# Substitutions in a minibinder against a nucleotidyltransferase substrate binding protein like protein

Target: MSEDIRWLQRFDHFKKAYAQLQEALQLMSERELSNIEKQGSIQAFEFTYELAWNVLRDYLIWQGIESVSGSRDAIRESFKRELISDGHAWLAMLQDRNRTVHTYNEATANQIIEHLRTQYAQLFAEFVVTFQAKADEELAGF

Starting binder: EEVDLKLFRYTEGGLGIRLPDGRLVFVRRAFSDYDDDDDDDDDYVEGRFLVYDPKDDSVEMRDIRMSKETFERIKNEMAELAKKFGLEIL

Structure prediction before any mutation:
């Protein structure tokens, strides 16, 4: 039954990506990272963010909201429905995700790593709490 | 461990190769959010090509737009060449 619900399947994938991101955050707390480790951490952030906004989109579609086409729409609608508490912070993540492309820039990488440590990790932690509660409700049939 | 490659495992769909001179080459898809863009081209991806030199901790990286088919073909052919020449696949 739960295997047929798209946002639940997506959320399972998200939790695996999030575990990898948490390993990167733990490593950052223990020592300075090499430049390849920073790239791996940014990749974990990229994957975690991509899955998160797709959980939002899949959940909204499952709720009957068929007009959601992109990450900005998903974030804005999710904020309106109180699925996330800070729409502006989620849009900041989108902006940083877009800065990770094309060509390596060490200063940009370091800025994104800092934002990840100080701001974005909390957004994902709150996201997990919210959607795990919703997953538990769905499985209980209430 | 000199380089923590565990961080690359979760981005599966990629390829890592150790060159004979010790440099590491990584090939994977970069994520991008084109869902907000009205002129989205069908089946295009950003292929990410990264070279890491552990001797000086340097990274060179380029994202190249291509079809999903072209990216998978390049990745598969690079893996086959690495095997043919006995290079370590990470």
């Amino acid at each position: 039954m739960s295997e047929d619900i798209r946002w639940l399947q997506r959320f399972d994938h998200f939790k695996k990506a999030y575990a990898q991101l948490q390993e990167a955050l733990q490593l950052m707390s223990e020592r300075e990272l090499s430049n390849i480790e920073k790239q791996g951490s940014i990749q974990a952030f990229e994957f975690t963010y991509e899955l998160a906004w797709n959980v939002l989109r899949d959940y909204l579609i499952w709720q009957g909201i068929e007009s959601v086409s992109g990450s900005r729409d998903a974030i804005r609608e999710s904020f309106k429905r109180e699925l996330i508490s800070d729409g502006h912070a989620w849009l900041a993540m989108l902006q940083d995700r877009n800065r990770t492309v094309h060509t390596y820039n060490e200063a940009t990488a370091n800025q994104i790593i800092e934002h990840l440590r100080t701001q974005y990790a909390q957004l994902f932690a709150e996201f997990v709490v919210t959607f795990q509660a919703k997953a538990d409700e769905e499985l209980a049939g209430f | 461990e000199e380089v923590d490659l565990k961080l690359f495992r979760y981005t599966e769909g990629g390829l890592g190769i150790r060159l004979p001179d010790g440099r590491l080459v990584f090939v994977r898809r970069a994520f991008s959010d084109y869902d907000d863009d009205d002129d989205d081209d069908d089946d295009y991806v950003e292929g990410r090509f990264l070279v890491y030199d552990p001797k000086d901790d340097s990274v060179e990286m380029r994202d190249i737009r291509m079809s999903k088919e072209t990216f998978e073909r390049i990745k598969n052919e690079m893996a086959e060449l690495a095997k043919k020449f006995g290079l370590e696949i990470l």

Every structure and binding outcome described here comes from prediction, and none from measurement.

## Strand 4, helix 1 and the acidic loop

The first design introduces Y52G, D57V and R62Y into the starting binder, which serves as the template. Y52, in strand 3, rests against target I36. In strand 4, D57 lies against target S34 and N35 and hydrogen-bonds to the N35 backbone, while R62 grazes target H102 and T103. These substitutions seem highly unfavorable to predicted binding, and no reliable pose emerges. Glycine offers I36 no side chain and valine has no polar group, so either loss may contribute.

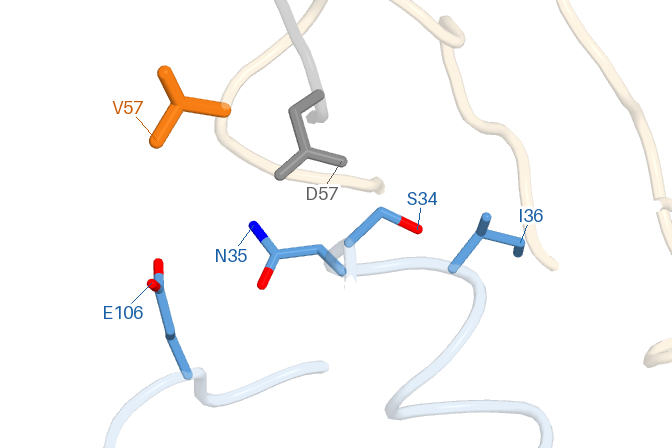
D57V, laid onto the template's pose, near target S34, N35 and I36, with the old side chain gray, the new one orange and target residues blue. Each close-up shows one of several predicted models, with close polar atoms joined by dashes; the text goes by what most predictions agree on, which may be fewer bonds.

The second design combines F8M and Y10F in helix 1 with F26Y in strand 2. F8 touches target I36, G40 and Q43, and F26 also meets I36. Y10 contacts target K16, Q20 and F47 and hydrogen-bonds to the A17 backbone. Owing to these substitutions, the modelled complex strengthens, and this design becomes the template. M8 covers target I36, Q39 and G40, F10 keeps only Q20, and Y26 stays on I36. Binder E12 now reaches target F47. Flexible methionine may fit this surface better than a rigid ring, although its effect is not isolated.

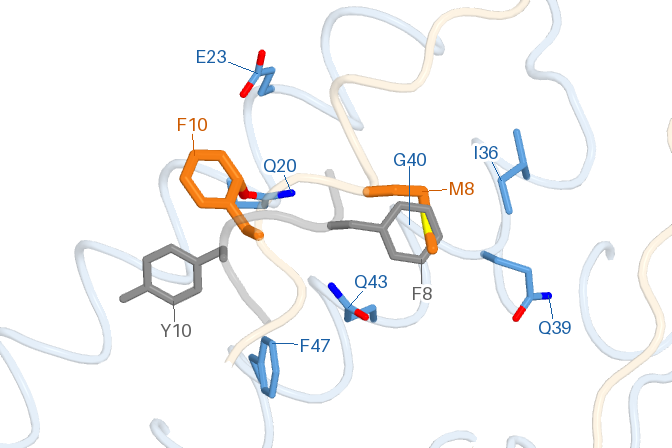
Y10F and F8M beside target Q20, I36, Q39 and G40.

The next design carries L7V, F31Y and D36N. L7, in helix 1, spans target E23, A24, E37 and G40. In the binder's acidic loop, F31 lies on target E46, F47, E50 and R97, and D36 hydrogen-bonds to target S71. For this binder, the combination is predicted to hinder binding, and it is set aside. V7 retains only E37 and G40, Y31 loses R97, and N36 leaves S71. Valine is probably too short to fill the space that leucine occupies.

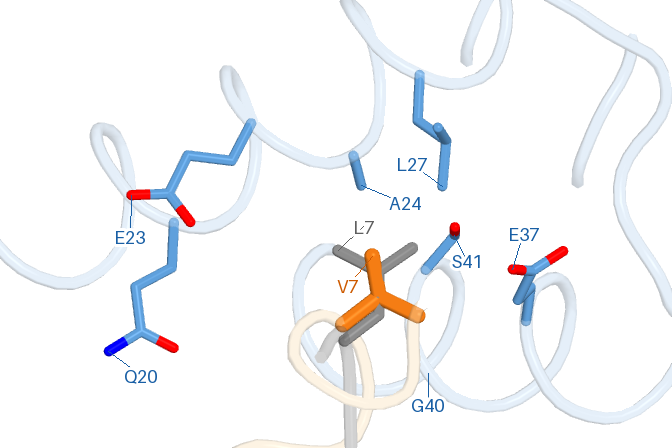
L7V among target E23, A24, E37 and G40.

R9K, D33Q and D36Y follow. R9, in helix 1, has no consistent partner, whereas D33 forms a salt bridge with target R97 and D36 holds target S71. The thing to know about this set is that it greatly weakens the predicted interaction, so the template stands. The binder adopts a different pose, with K9 brushing target Q20 and E23, Q33 brushing target V101 and H102, and Y36 making no lasting contact. Removing charge and adding bulk may unsettle the loop, but the changed pose obscures the cause.

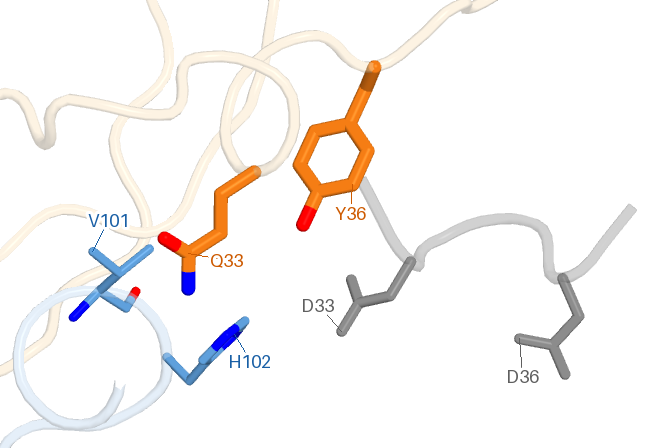
D33Q and D36Y near target V101 and H102, with the old binder laid onto the new pose.

## The strands facing target I36 and Y104

The fifth design makes L50A, Y52A and V59E. L50 contacts target Q39, Y52 covers target I36, and V59, in strand 4, sits among target N35, Q39 and Y104. In summary, predicted binding moves sharply downward, with no dependable pose, and the design is dropped. The alanines presumably leave gaps, while glutamate brings a charge that is costly to bury.

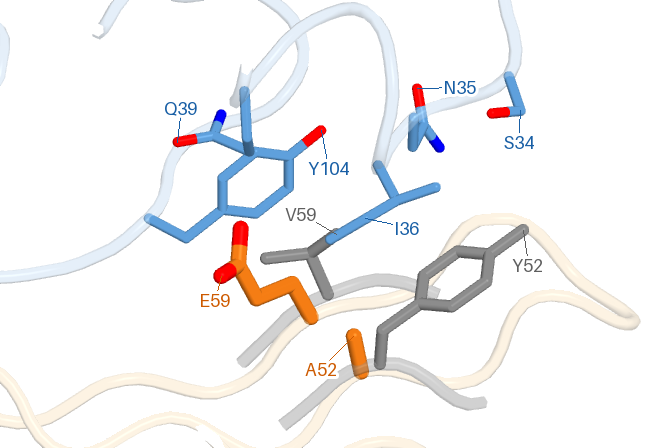
V59E and Y52A, laid onto the template's pose, near target N35, I36, Q39 and Y104.

F31V, Y34T and Y52L alter the ring on target E46, F47, E50 and R97, a loop tyrosine with no regular partner, and the ring on target I36, respectively. According to the prediction, this variant binds worse than the template, which is retained. V31 reaches only E50 and R97, and T34 remains unengaged. L52 still touches I36, but binder M8 and Y26 no longer do. The smaller side chains may cover both patches less completely.

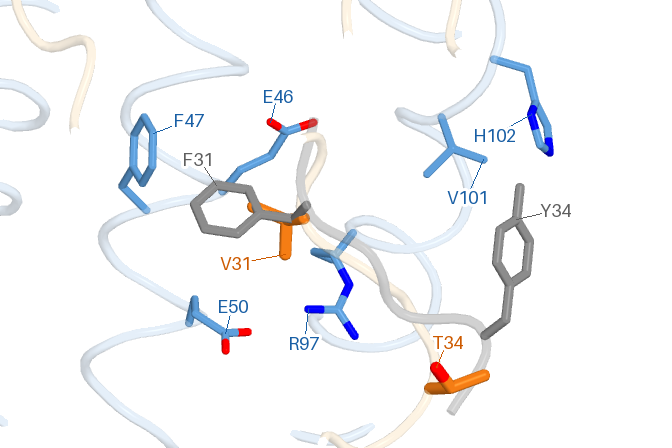
F31V and Y34T near target E46, F47, E50 and R97.

Another design brings together L5R, D57T and M61H. L5, in helix 1, contacts target I36, D57 bonds to target N35, and M61, in strand 4, lies along target T103 and Y104. Placed in the template, these substitutions appear strongly unfavorable to predicted binding and are discarded. No trustworthy pose is available to explain why. Arginine is plausibly a poor neighbor for the nonpolar I36, and threonine may not reproduce the geometry of aspartate.

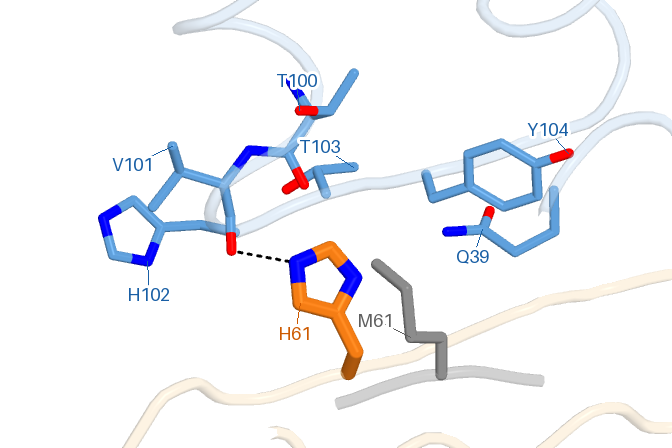
M61H beside target T103 and Y104.

The eighth design contains E12W, Y26F and M61N, at positions that touch target F47, I36 and the T103–Y104 pair, respectively. With these substitutions the modelled complex stays about as strong as before, and the template is unchanged. W12 finds no stable partner, F26 keeps I36, and N61 keeps only Y104. Binder D63 also loses its hydrogen bonds to target H102. Unless the effects cancel, neither the hydroxyl at position 26 nor the methionine at 61 seems essential.

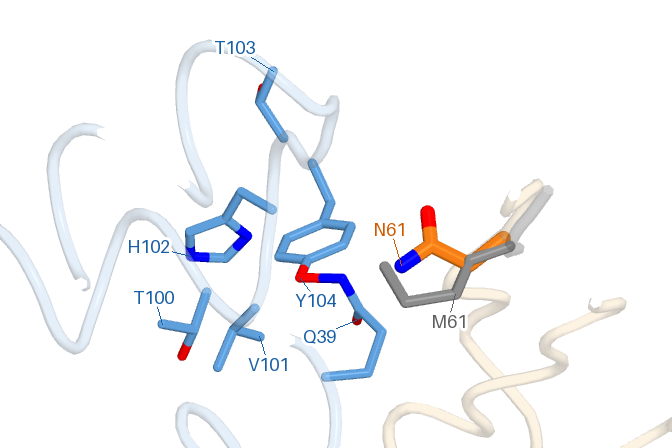
M61N near target H102, T103 and Y104.

## Helix 1 and the polar contacts

M8V, F10Y and D33N are tested next. M8 covers target I36, Q39 and G40, F10 meets target Q20, and D33 pairs with target R97. For this binder, they are expected to hinder binding, and none is kept. V8 touches only I36, Y10 moves to target Q43, and N33 merely skims R97 and N98. Binder L7 also loses target G40. Because glycine has no side chain, the binder must supply the bulk over G40, and valine may be too short to do so.

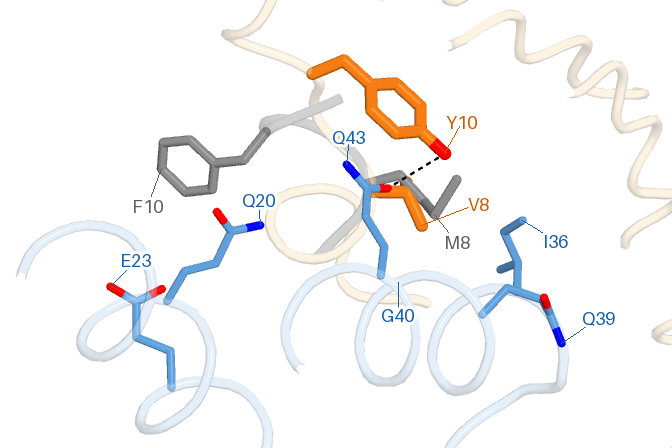
F10Y and M8V near target Q20, I36, G40 and Q43.

The tenth design makes E12Q, R28K and D57E. E12 rests on target F47 and D57 against target S34 and N35. R28, in strand 2, hydrogen-bonds to target Q43 and forms a salt bridge with target E46. The point to note is that the predicted interaction weakens greatly, so the template remains. Q12 disengages, K28 keeps Q43 but loses the salt bridge, and E57 keeps the N35 bonds but loses S34. Both R28K and D57E conserve charge, which suggests that shape and reach also matter.

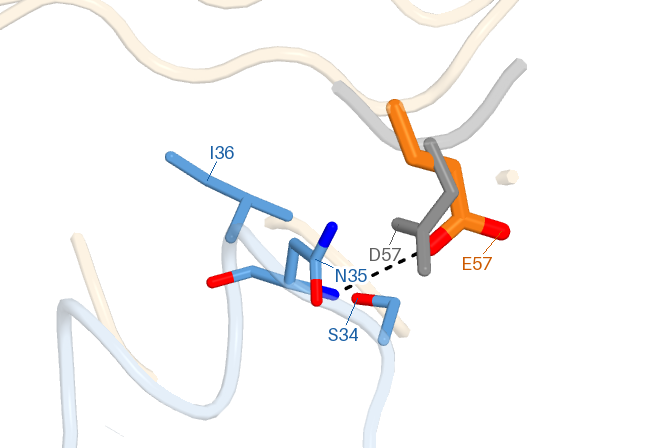
D57E beside target S34, N35 and I36.

L7T, M61S and D63Q change the leucine spanning target E23, A24, E37 and G40, the methionine on target T103 and Y104, and a strand 4 aspartate that touches target V101 and hydrogen-bonds to the H102 backbone. The direction of predicted binding is steeply downward, and the design is abandoned. The pose shifts, leaving T7 on G40 alone, S61 scarcely reaching Y104, and Q63 on V101 without the H102 bonds. Design 8 tolerates similar losses around positions 61 and 63, so the short, polar threonine is a likely contributor.

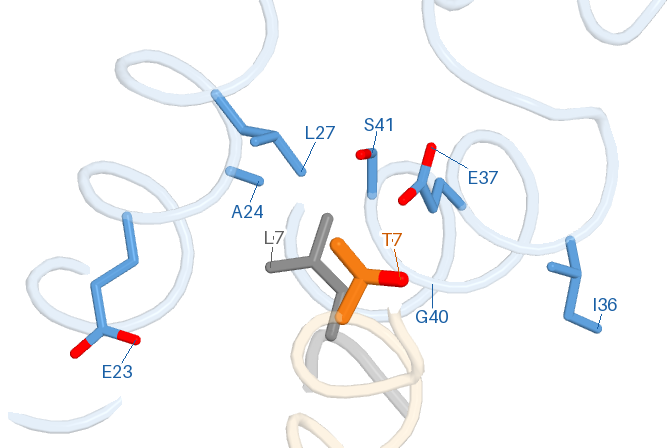
L7T among target E23, A24, E37 and G40.

The following design has V3E, K6H and D36S. V3, near the N-terminus, lightly touches target S34 and I36. K6 forms a salt bridge with target E23, and D36 bonds to target S71. This variant is computed to bind worse than the template and is not carried forward. E3 lies near the like-charged target E37, H6 keeps a hydrogen bond to E23, and S36 only grazes target S69. Charge repulsion or the changed loop contact could account for the decline.

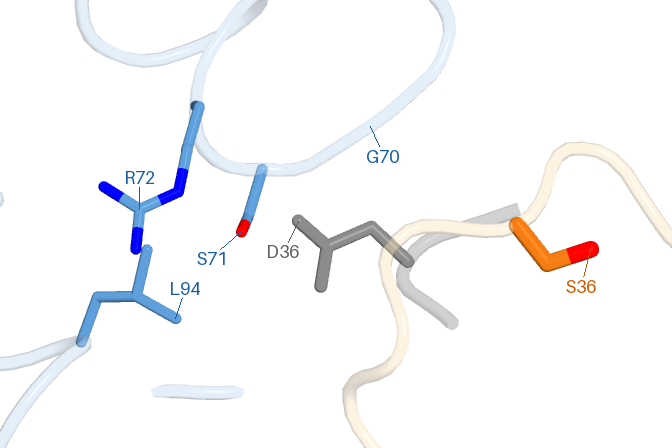
D36S near target G70, S71 and R72.

## The N-terminus and the contact at target H102

The thirteenth design introduces V3P, D33G and D37N. V3 has only slight contact with target S34 and I36, D33 pairs with target R97, and binder D37 brushes target S69. These substitutions appear favorable to predicted binding, and the design becomes the new template. P3 settles against target S34, I36 and E37, and the like-charge approach of binder D4 to E37 disappears. G33 gives up the salt bridge, and N37 just reaches target R57 and G70. The rigid proline ring may organize the N-terminus, though the loop substitutions could share the credit. The lost salt bridge alone is thus unlikely to explain designs 4 and 9.

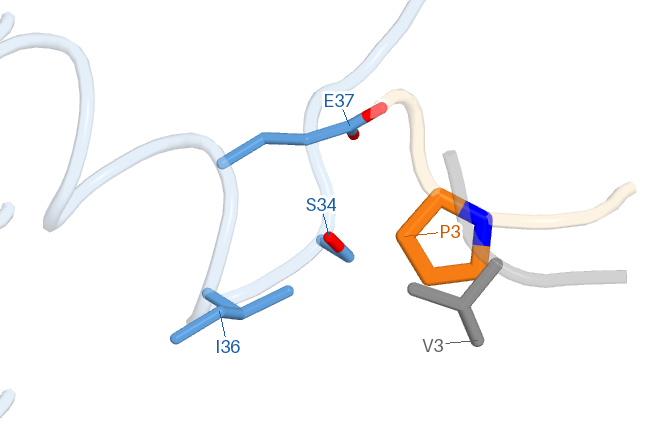
V3P beside target S34, I36 and E37.

L5F, L7I and D63A are then placed in this template. L5 contacts target I36. L7 rests on target A24, E37 and G40 while its backbone bonds to target Q20, and D63 bonds to target H102. Owing to these substitutions, the modelled complex weakens greatly, and they are rejected. F5 leaves I36, I7 keeps its packing but loses the Q20 bond, and A63 touches H102 without hydrogen bonds. Isoleucine branches close to the backbone and may sit less well in the helix, while phenylalanine may not fit beside I36.

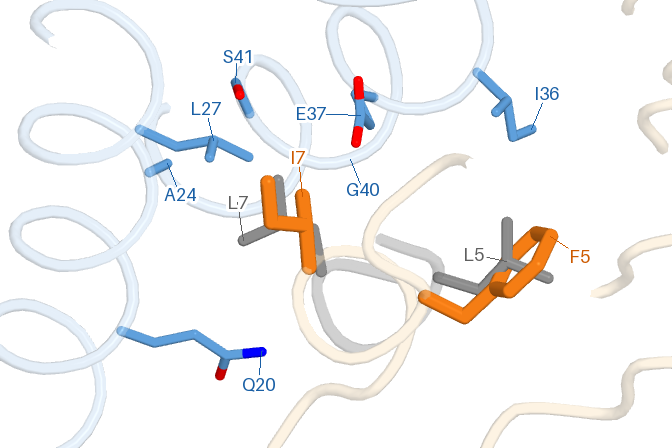
L7I and L5F near target Q20, A24, I36, E37 and G40.

K6N, N37H and L50N affect a lysine now just touching target Q20, an asparagine skimming target R57 and G70, and the leucine on target Q39. For this binder, the set is predicted to be roughly binding-neutral, and the template is kept. The N6 backbone bonds to Q20, H37 remains peripheral, and N50 both contacts and hydrogen-bonds to Q39. Pairing amide with amide may compensate for the lost nonpolar surface.

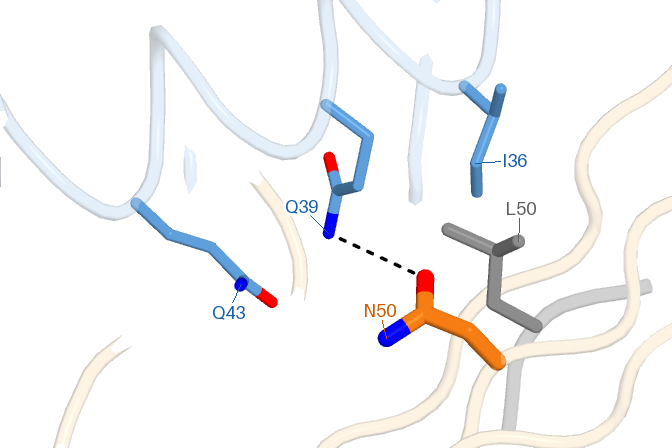
L50N near target I36, Q39 and Q43.

The sixteenth design combines L7I, R9L and D63N. L7 engages target Q20, A24, E37 and G40, R9 has no regular partner, and D63 bonds to target H102. What matters here is that the predicted interaction weakens, leaving the template in place. I7 again loses the Q20 bond, L9 stays unengaged, and N63 trades H102 for a faint contact with target V101. Binder M61 and R62 also release target T103. The recurring losses at positions 7 and 63 are plausible causes, but they cannot be separated.

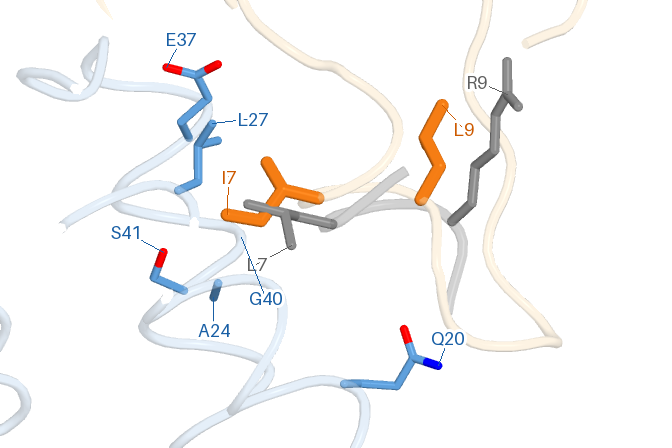
L7I and R9L near target Q20, A24, E37 and G40.

## What the target asks of a binder

Design 13 is the best overall. It carries V3P, F8M, Y10F, F26Y, D33G and D37N, has a confidently modelled interface, and is predicted to bind better than the starting binder.

Final binder: EEPDLKLMRFTEGGLGIRLPDGRLVYVRRAFSGYDDNDDDDDDYVEGRFLVYDPKDDSVEMRDIRMSKETFERIKNEMAELAKKFGLEIL

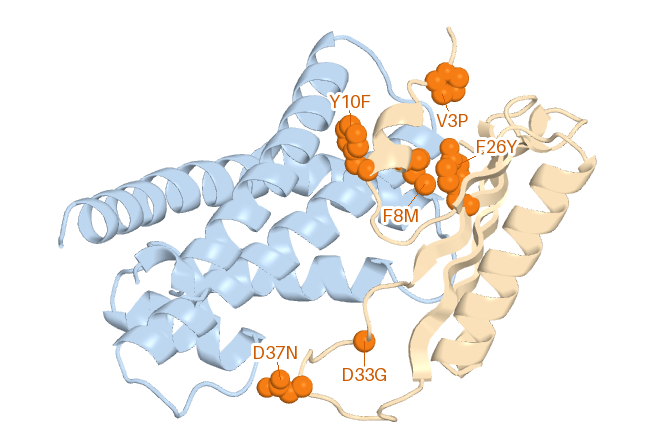
The final complex, with the target pale blue, the binder pale orange and side chains that differ from the start as orange spheres.

The predictions favor enclosing target I36 with nonpolar and aromatic side chains, supplied by binder P3, L5, M8, Y26 and Y52. They also favor leucine at binder position 7 and methionine at 8, lying over target G40. Every design with valine, threonine or isoleucine at either position fares worse. Binder F31 covers target E46, F47 and E50, and V59 provides a small, uncharged fit against target Y104.

Among polar contacts, the predictions favor binder D57 at target N35 and D63 at target H102, with R28 and R48 pairing with target E46. Binder D36 also seems worth keeping, although it ends up against target W53 instead of S71. Binder positions 6, 37, 50 and 61 tolerate some polar alternatives, and the salt bridge from position 33 appears dispensable.

The changes to avoid are stripping side chains from around target I36, placing charge at binder positions 3, 5 or 59, and assuming that a residue of the same charge will fit equally well. Because substitutions are always made in groups, each of these preferences remains an inference.